User: The target is a START domain-containing protein: RKYILSCKQNEVPLSVPWDPSNQKGMGFNNVLALTLLASRGAWELVSVQNGIKLYSCEEGGLLSFRIEMRACVSAEQAFLLLSDLQHRAAWDKHYQKCSLIQAADEDDAIYSVESLAIRKGLRPQDFVVLMSRRRPCQSSRDPYVIAFRSVTLPAAPPSPDFTRSEVLCAGFIVQQLNSSETRISYYNQATPAVLPYISKDIAGLSVESHALFLACKTFLENN

The starting nanobody, numbered sequentially along its chain, is: QLQLVESGGGLVQAGGSLRLSCTASGSTGSMGWFRQGPGKEREFVAYIFWSGGRTYYADSVKGRFTISRDNAKNTLYLQMNSLKSEDTAVYYCAALVTDDSINFVWGKGTRVTVSS

Predicted starting complex, target first:
């Protein structure tokens, strides 16, 4: 199955400069981008294992992934656990270290994330990401949203010890289904810089994604 | 199935005003306006969160456009003032639906043409 055959020809950096004068706007744009990615009609089912579904969507030369699962945990608890990046290593074997750089407000914060090299010969990765969270109000059926996007800022320049990698659009959308179950959907718009660190093909991506999200589901249900 | 019907588009001179309406056939979550200009991708214009009525605007329309919602009529509005030729586009109403999965439901659009 074809992956992204070419990045957008521009090779333009995918990170956006953090703008302290527009913190709320950047946070909203981050959440909106994830919601729009989720709402695309072109998601194709790739595989199902242990009730965890992997979908893919290819558009504009970019390959995007959707993982969907149900977990026996409340939507609020799942939201709190999944947005706690300092404990993400408890279920995400690729996360090594996470440091808060700046809290913009209760729902928007910038983190430095270090990730293990997935393959021999590759340098470990780091990321500087804006995490934006949104909760539904009691009168709304909107989901919980946790969105990530890479940003640049002077306090966190690239380091030669790491490959600075970029997240264009990734995150979780969390919906209470009933009194006992929550639907958790993860989205990631992959870039050429990230693909070599995950898998060379869709079959390998499927294996890694199912293993990762089985660990995620187990973590959510045990906490 | 939820349906969204836009109205209020038309031809207007630069500097003029238009008001767009979008009527929903049933209850919705958050709603917004998007637009697609000739040869361009669909872009965000304005959004209104269900809770608290918080609003957000694209930088290109801040101060000129106002989004509002009449919950009793299930109707979303976009007041567009000080229109520019760059505002020429098909304007789409969108509403968030969370039934089976997370989806925006889209209207068919209403065309706005701003002439100099």
């Amino acid at each position: 199955r074809k992956y992204i055959l070419s990045c957008k020809q521009n090779e333009v950096p995918l990170s956006v400069p953090w703008d302290p004068s527009n913190q709320k706007g950047m946070g909203f744009n981050n959440v909106l981008a994830l919601t729009l990615l989720a709402s695309r009609g072109a998601w194709e089912l790739v595989s199902v294992q242990n009730g965890i579904k992997l979908y893919s969507c290819e558009e504009g030369g970019l390959l995007s992934f959707r993982i969907e699962m149900r977990a026996c945990v409340s939507a609020e608890q799942a939201f709190l656990l999944l947005s706690d990046l300092q404990h993400r290593a408890a279920w995400d074997k690729h996360y090594q270290k996470c440091s808060l750089i700046q809290a913009a407000d209760e729902d928007d914060a910038i983190y430095s994330v270090e990730s293990l090299a997935i393959r021999k010969g590759l340098r470990p990765q780091d990321f500087v990401v804006l995490m934006s969270r949104r909760r539904p109000c009691q009168s709304s059926r909107d989901p919980y949203v946790i969105a990530f996007r890479s940003v640049t800022l002077p306090a966190a320049p690239p380091s030669p010890d790491f490959t600075r990698s970029e997240v264009l659009c990734a995150g979780f959308i969390v919906q209470q289904l009933n009194s006992s179950e929550t639907r958790i959907s993860y989205y990631n718009q992959a870039t050429p810089a990230v693909l070599p660190y995950i898998s060379k093909d869709i079959a390998g991506l499927s294996v890694e994604s199912h293993a990762l999200f089985l660990a995620c589901k187990t973590f959510l249900e045990n906490n | 199935q939820l349906q969204l019907v836009e109205s209020g588009g038309g031809l207007v001179q630069a500097g003029g005003s238009l008001r767009l309406s979008c009527t929903a056939s049933g209850s919705t979550g958050s709603m917004g306006w998007f637009r697609q200009g000739p040869g361009k991708e669909r872009e965000f214009v304005a959004y209104i969160f269900w809770s608290g009525g918080r609003t957000y605007y694209a930088d290109s329309v801040k101060g000129r456009f106002t989004i509002s919602r009449d919950n009793a009529k299930n109707t979303l509005y976009l007041q567009m003032n000080s229109l520019k030729s760059e505002d020429t586009a098909v304007y789409y109403c969108a509403a968030l639906v969370t039934d089976d999965s997370i989806n925006f439901v889209w209207g068919k659009g209403t065309r706005v043409t701003v002439s100099s």

Reply: All structures and binding effects here are predictions, and none of these binders has been made or tested.

User: What does changing the binder's Ile102 to Phe do in the first trial?

Reply: The variant is predicted to bind far worse. Ile102 rests against the target's Ala38, on a helix, and Ile173, on a strand. With Phe there is no reliable placement of the binder, so crowding by the larger ring is only an inference. The starting design remains the current lead.

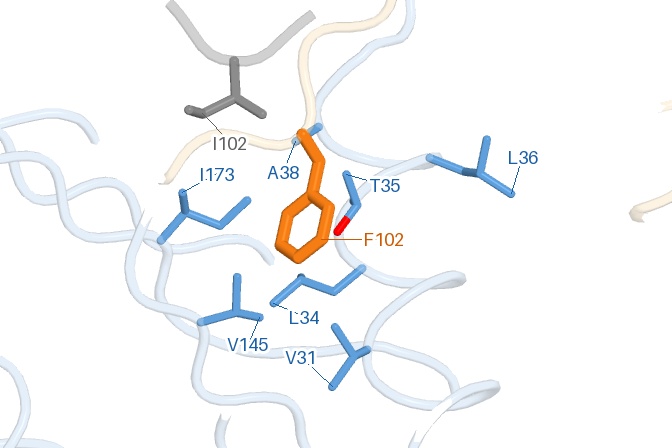
Ile102 to Phe is overlaid on the earlier pose, with the old side chain gray, the new one orange and target residues, including Ala38 and Ile173, blue. In every panel, a dashed line is a polar contact in that particular model; the text follows the consensus of the predictions, so the two can differ.

User: What about the binder's Asp99 to Arg?

Reply: This is a much poorer predicted binder, so Asp99 stays. Asp99 only grazes the target's Arg183, and the variant's pose is too uncertain to read. A positive charge may be unwelcome near that arginine, but so light a contact does not establish the cause.

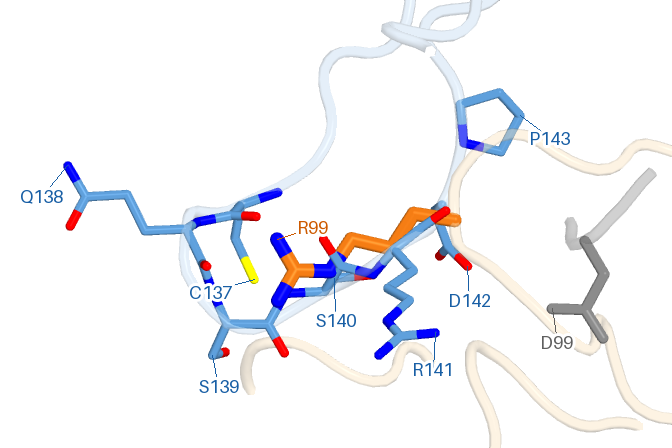
Asp99 to Arg is overlaid on the earlier pose beside target residues Cys137 through Pro143.

User: How does Arg54 to Glu in the binder fare?

Reply: It is predicted to bind better and becomes the current lead. Arg54 has no consistent partner, whereas Glu54 lightly touches Arg134 on a target strand. Replacing a positive charge with a negative one probably suits that arginine, even without close packing.

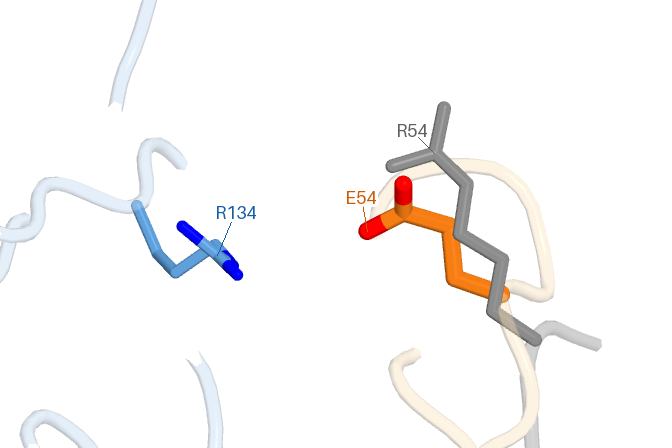
Arg54 to Glu is shown with the target's Arg134.

User: And the binder's Ser51 to Gly?

Reply: The change is predicted to stabilize the complex, and it joins Glu54 in the current lead. Ser51 brushes Cys137 and Ser140 in a target loop, while Gly51 brushes only Cys137. These contacts do not explain the gain, though glycine's small size or backbone freedom may ease the fit.

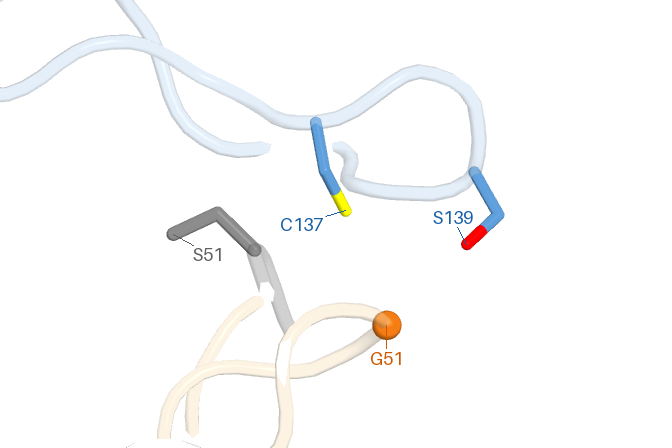
Ser51 to Gly is shown near the target's Cys137 and Ser139, with the old binder overlaid on the new pose.

User: What happens with Tyr47 to Asn in the binder?

Reply: It is predicted to bind much worse, and the current lead stands. Tyr47 lies against Phe28 on a target helix, and the Asn variant has no dependable pose. A short polar side chain probably cannot replace the packing between aromatic rings.

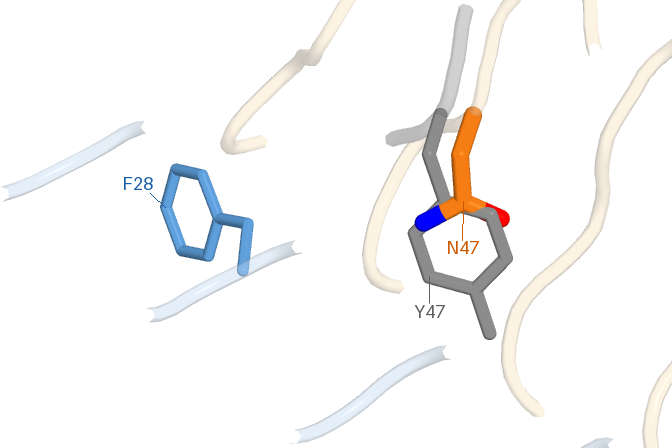
Tyr47 to Asn is shown with the target's Phe28.

User: What does the binder's Thr98 to Trp do?

Reply: This change is predicted to destabilize the complex greatly and is dropped. Thr98 hydrogen-bonds to the backbone of the target's Arg141 and rests on Pro143. Trp loses that bond, forms one to Asp142 and presses against Asp142, Pro143 and Ile173, keeping the backbone bond to Gln175. The binder's Asp99 also gains a backbone bond to the target's Arg183. The added contacts apparently cannot make up for threonine's compact fit and its bond to the loop.

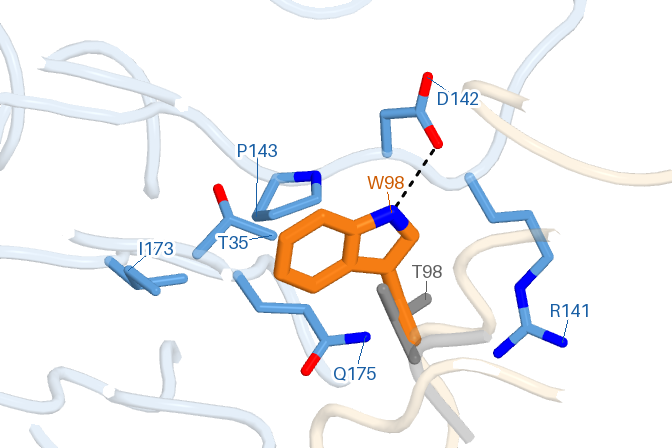
Thr98 to Trp is shown among target residues including Arg141, Asp142, Pro143 and Gln175.

User: How about Trp50 to Ser in the binder?

Reply: The result is a far better predicted binder and becomes the current lead. Trp50 leans on the target's Ser140, whereas Ser50 uses its backbone to hydrogen-bond to Ser140 and Asp142. The binder's Glu54 and Asp100 gain salt bridges to the target's Arg134 and Arg183, respectively. Its Tyr47 also reaches the target's Leu32, although its Thr98 slips off Pro143. Removing the bulky ring may let the whole binder settle more favorably.

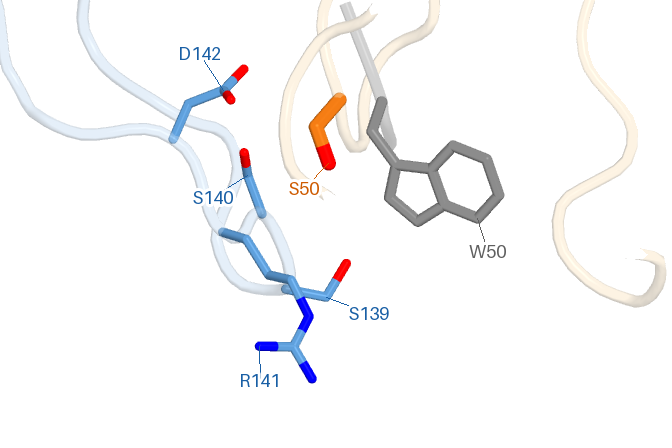
Trp50 to Ser is shown with target residues Ser139 through Asp142.

User: What comes of the binder's Tyr47 to Arg?

Reply: It is predicted to bind far worse, so Tyr47 stays. In the current lead, the tyrosine covers the target's Phe28 and Leu32. The Arg variant cannot be placed with confidence, but a charged group is plausibly a poor match for this hydrophobic patch.

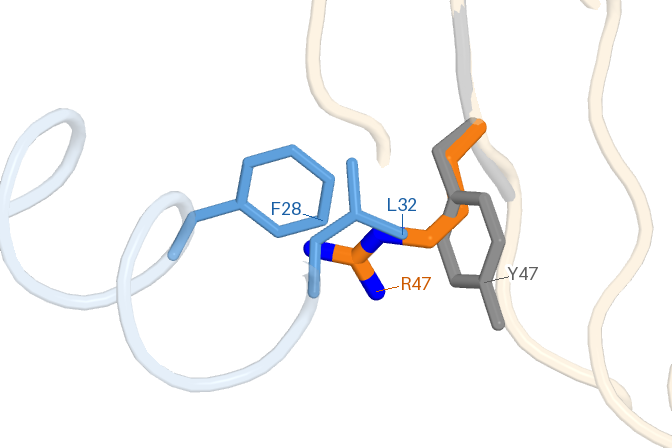
Tyr47 to Arg is overlaid on the earlier pose beside the target's Phe28 and Leu32.

User: And Phe104 to Thr in the binder?

Reply: That makes a poorer predicted binder and is not kept. Phe104 lies along the target's helical Thr35, Leu36 and Ser39. Thr trades this packing for side-chain and backbone hydrogen bonds to Ser39. Elsewhere, the binder's Leu96 leaves the target's Thr35, and its Asp100 gains a backbone bond to Gln175. The polar contacts seem not to repay the lost hydrophobic cover.

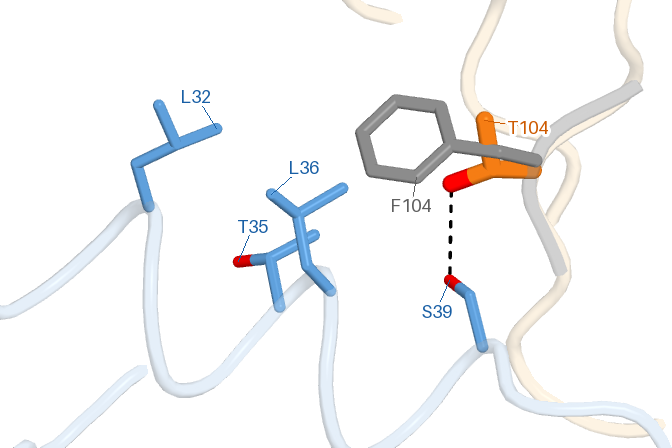
Phe104 to Thr is shown with the target's Leu32, Thr35, Leu36 and Ser39.

User: How does the trial of the binder's Tyr47 to Met turn out?

Reply: Met is predicted to destabilize the complex severely, leaving the current lead in place. It still touches the target's Phe28 but not Leu32. The binder's Phe49 and Glu54 both lose their hold on the target's Arg134, despite gains elsewhere at Pro143 and Arg183. Taken with Asn and Arg, this suggests that the position needs tyrosine's broad ring, and that hydrophobicity alone is insufficient.

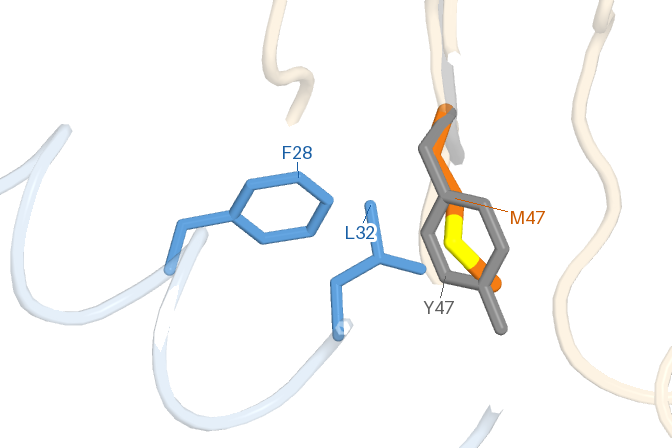
Tyr47 to Met is shown with the target's Phe28 and Leu32.

User: What about the binder's Ser50 to His?

Reply: It is predicted to bind about as well, and the current lead keeps Ser50. His retains the backbone bonds to the target's Ser140 and Asp142, nestles against Ser140 and Arg141, and bonds to the Arg141 backbone. The binder's Asp100 and Ser101 add hydrogen bonds to the target's Gln175 and Glu68, with no net benefit. What may matter at position 50 is the backbone bonding, which Ser and His allow and the larger Trp lacks.

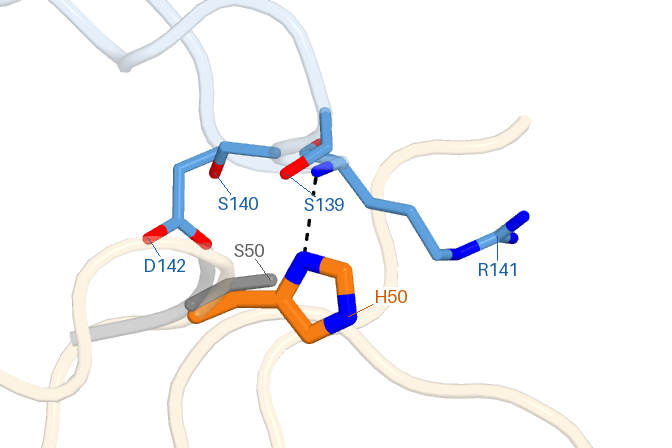
Ser50 to His is shown with target residues Ser139 through Asp142.

User: What does Ser30 to Asn in the binder do?

Reply: The predicted stability of the complex is essentially unchanged, so Ser30 stays. Serine bonds to the target's Asp142 through both backbone and side chain, while Asn keeps the backbone bond and rests its side chain there. The binder's Leu96 and Thr98 gain contact with the target's Pro143, but its Asp100 loses the salt bridge to Arg183. These shifts may roughly cancel.

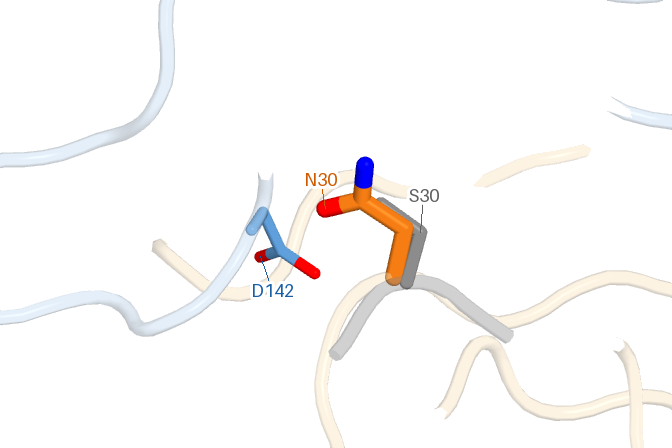
Ser30 to Asn is shown with the target's Asp142.

User: And the binder's Tyr56 to Ile?

Reply: This variant is a much poorer predicted binder and is set aside. Tyr56 sits against the target's Phe28, and Ile touches both Phe28 and Asn29. Although the binder's Glu54 also reaches Phe28, its Phe44 and Tyr47 lose that residue, and its Phe49 loses Arg134. Tyr56 may therefore hold together an aromatic cluster around Phe28.

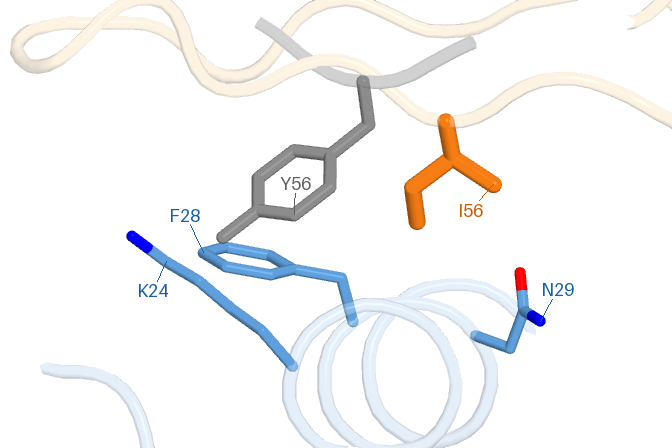
Tyr56 to Ile is shown with the target's Lys24, Phe28 and Asn29.

User: How does Gly51 to Tyr in the binder fare?

Reply: It is predicted to bind far worse, so Gly51 remains. Glycine just skims the target's Cys137 and Ser140. Tyr makes fuller contact with Cys137, and the binder gains contacts at Asp142 and Pro143, but its Asp100 loses the salt bridge to the target's Arg183. Since Gly also outranks Ser, this spot probably favors minimal bulk.

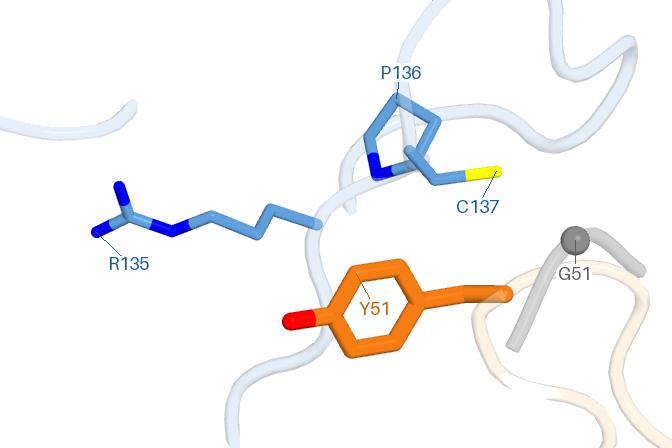
Gly51 to Tyr is shown near the target's Arg135, Pro136 and Cys137, with the old binder overlaid on the new pose.

User: What happens with the binder's Phe104 to Leu?

Reply: The variant is a comparable predicted binder, and the current lead retains Phe104. Like Phe, Leu covers the target's Thr35, Leu36 and Ser39, and it adds a backbone bond to Ser39. The binder's Leu96 loses Thr35 here as well, so that loss alone is unlikely to explain the Thr variant's decline. A sizeable hydrophobic side chain seems sufficient, with or without a ring.

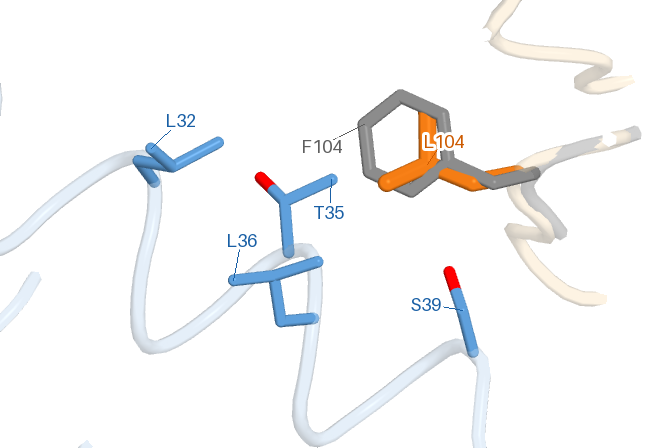
Phe104 to Leu is shown with the target's Leu32, Thr35, Leu36 and Ser39.

User: What about Tyr56 to Val in the binder?

Reply: Val is predicted to destabilize the complex and is not adopted. It keeps tyrosine's contact with the target's Phe28 and adds Leu32. As with Ile, however, the binder's Phe44 and Tyr47 come off Phe28, and its Phe49 comes off Arg134, again suggesting a disrupted cluster. The contacts do not clearly explain why Val costs less than Ile.

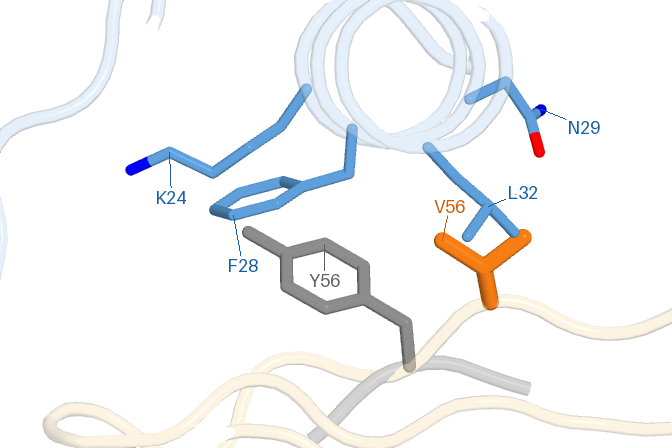
Tyr56 to Val is shown with the target's Lys24, Phe28, Asn29 and Leu32.

User: Which design is best overall?

Reply: The design combining Arg54 to Glu, Ser51 to Gly and Trp50 to Ser comes out on top. It is predicted to bind far better than the start, with a confidently modelled interface.

Its sequence is: QLQLVESGGGLVQAGGSLRLSCTASGSTGSMGWFRQGPGKEREFVAYIFSGGGETYYADSVKGRFTISRDNAKNTLYLQMNSLKSEDTAVYYCAALVTDDSINFVWGKGTRVTVSS

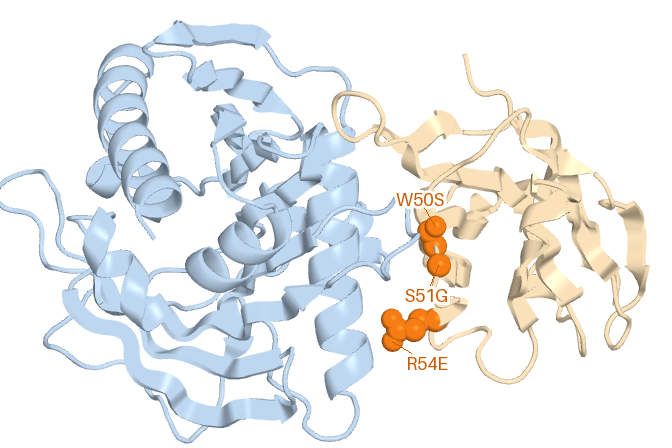
The whole final complex shows the target in pale blue, the binder in pale orange and the side chains that differ from the start as orange spheres.

User: What does this target want from a binder?

Reply: The predictions favor aromatic packing around the target's Phe28, from the binder's Tyr47 and Tyr56 alongside Phe44 and Phe49. Further along that helical surface, they favor Ile over Phe at binder position 102, and a hydrophobic Phe or Leu at 104.

Facing the target loop from Cys137 to Pro143, they favor compact side chains and backbone hydrogen bonds: Gly at binder position 51, Ser or His at 50, Thr at 98, and Ser or Asn at 30. Acidic residues suit the nearby arginines, with the binder's Glu54, Asp99 and Asp100 pairing with the target's Arg134, Arg141 and Arg183, respectively.

The predictions argue against large rings at binder positions 50, 51, 98 and 102, arginine at 54 or 99, a small polar residue at 104, and nonaromatic replacements for Tyr47 or Tyr56.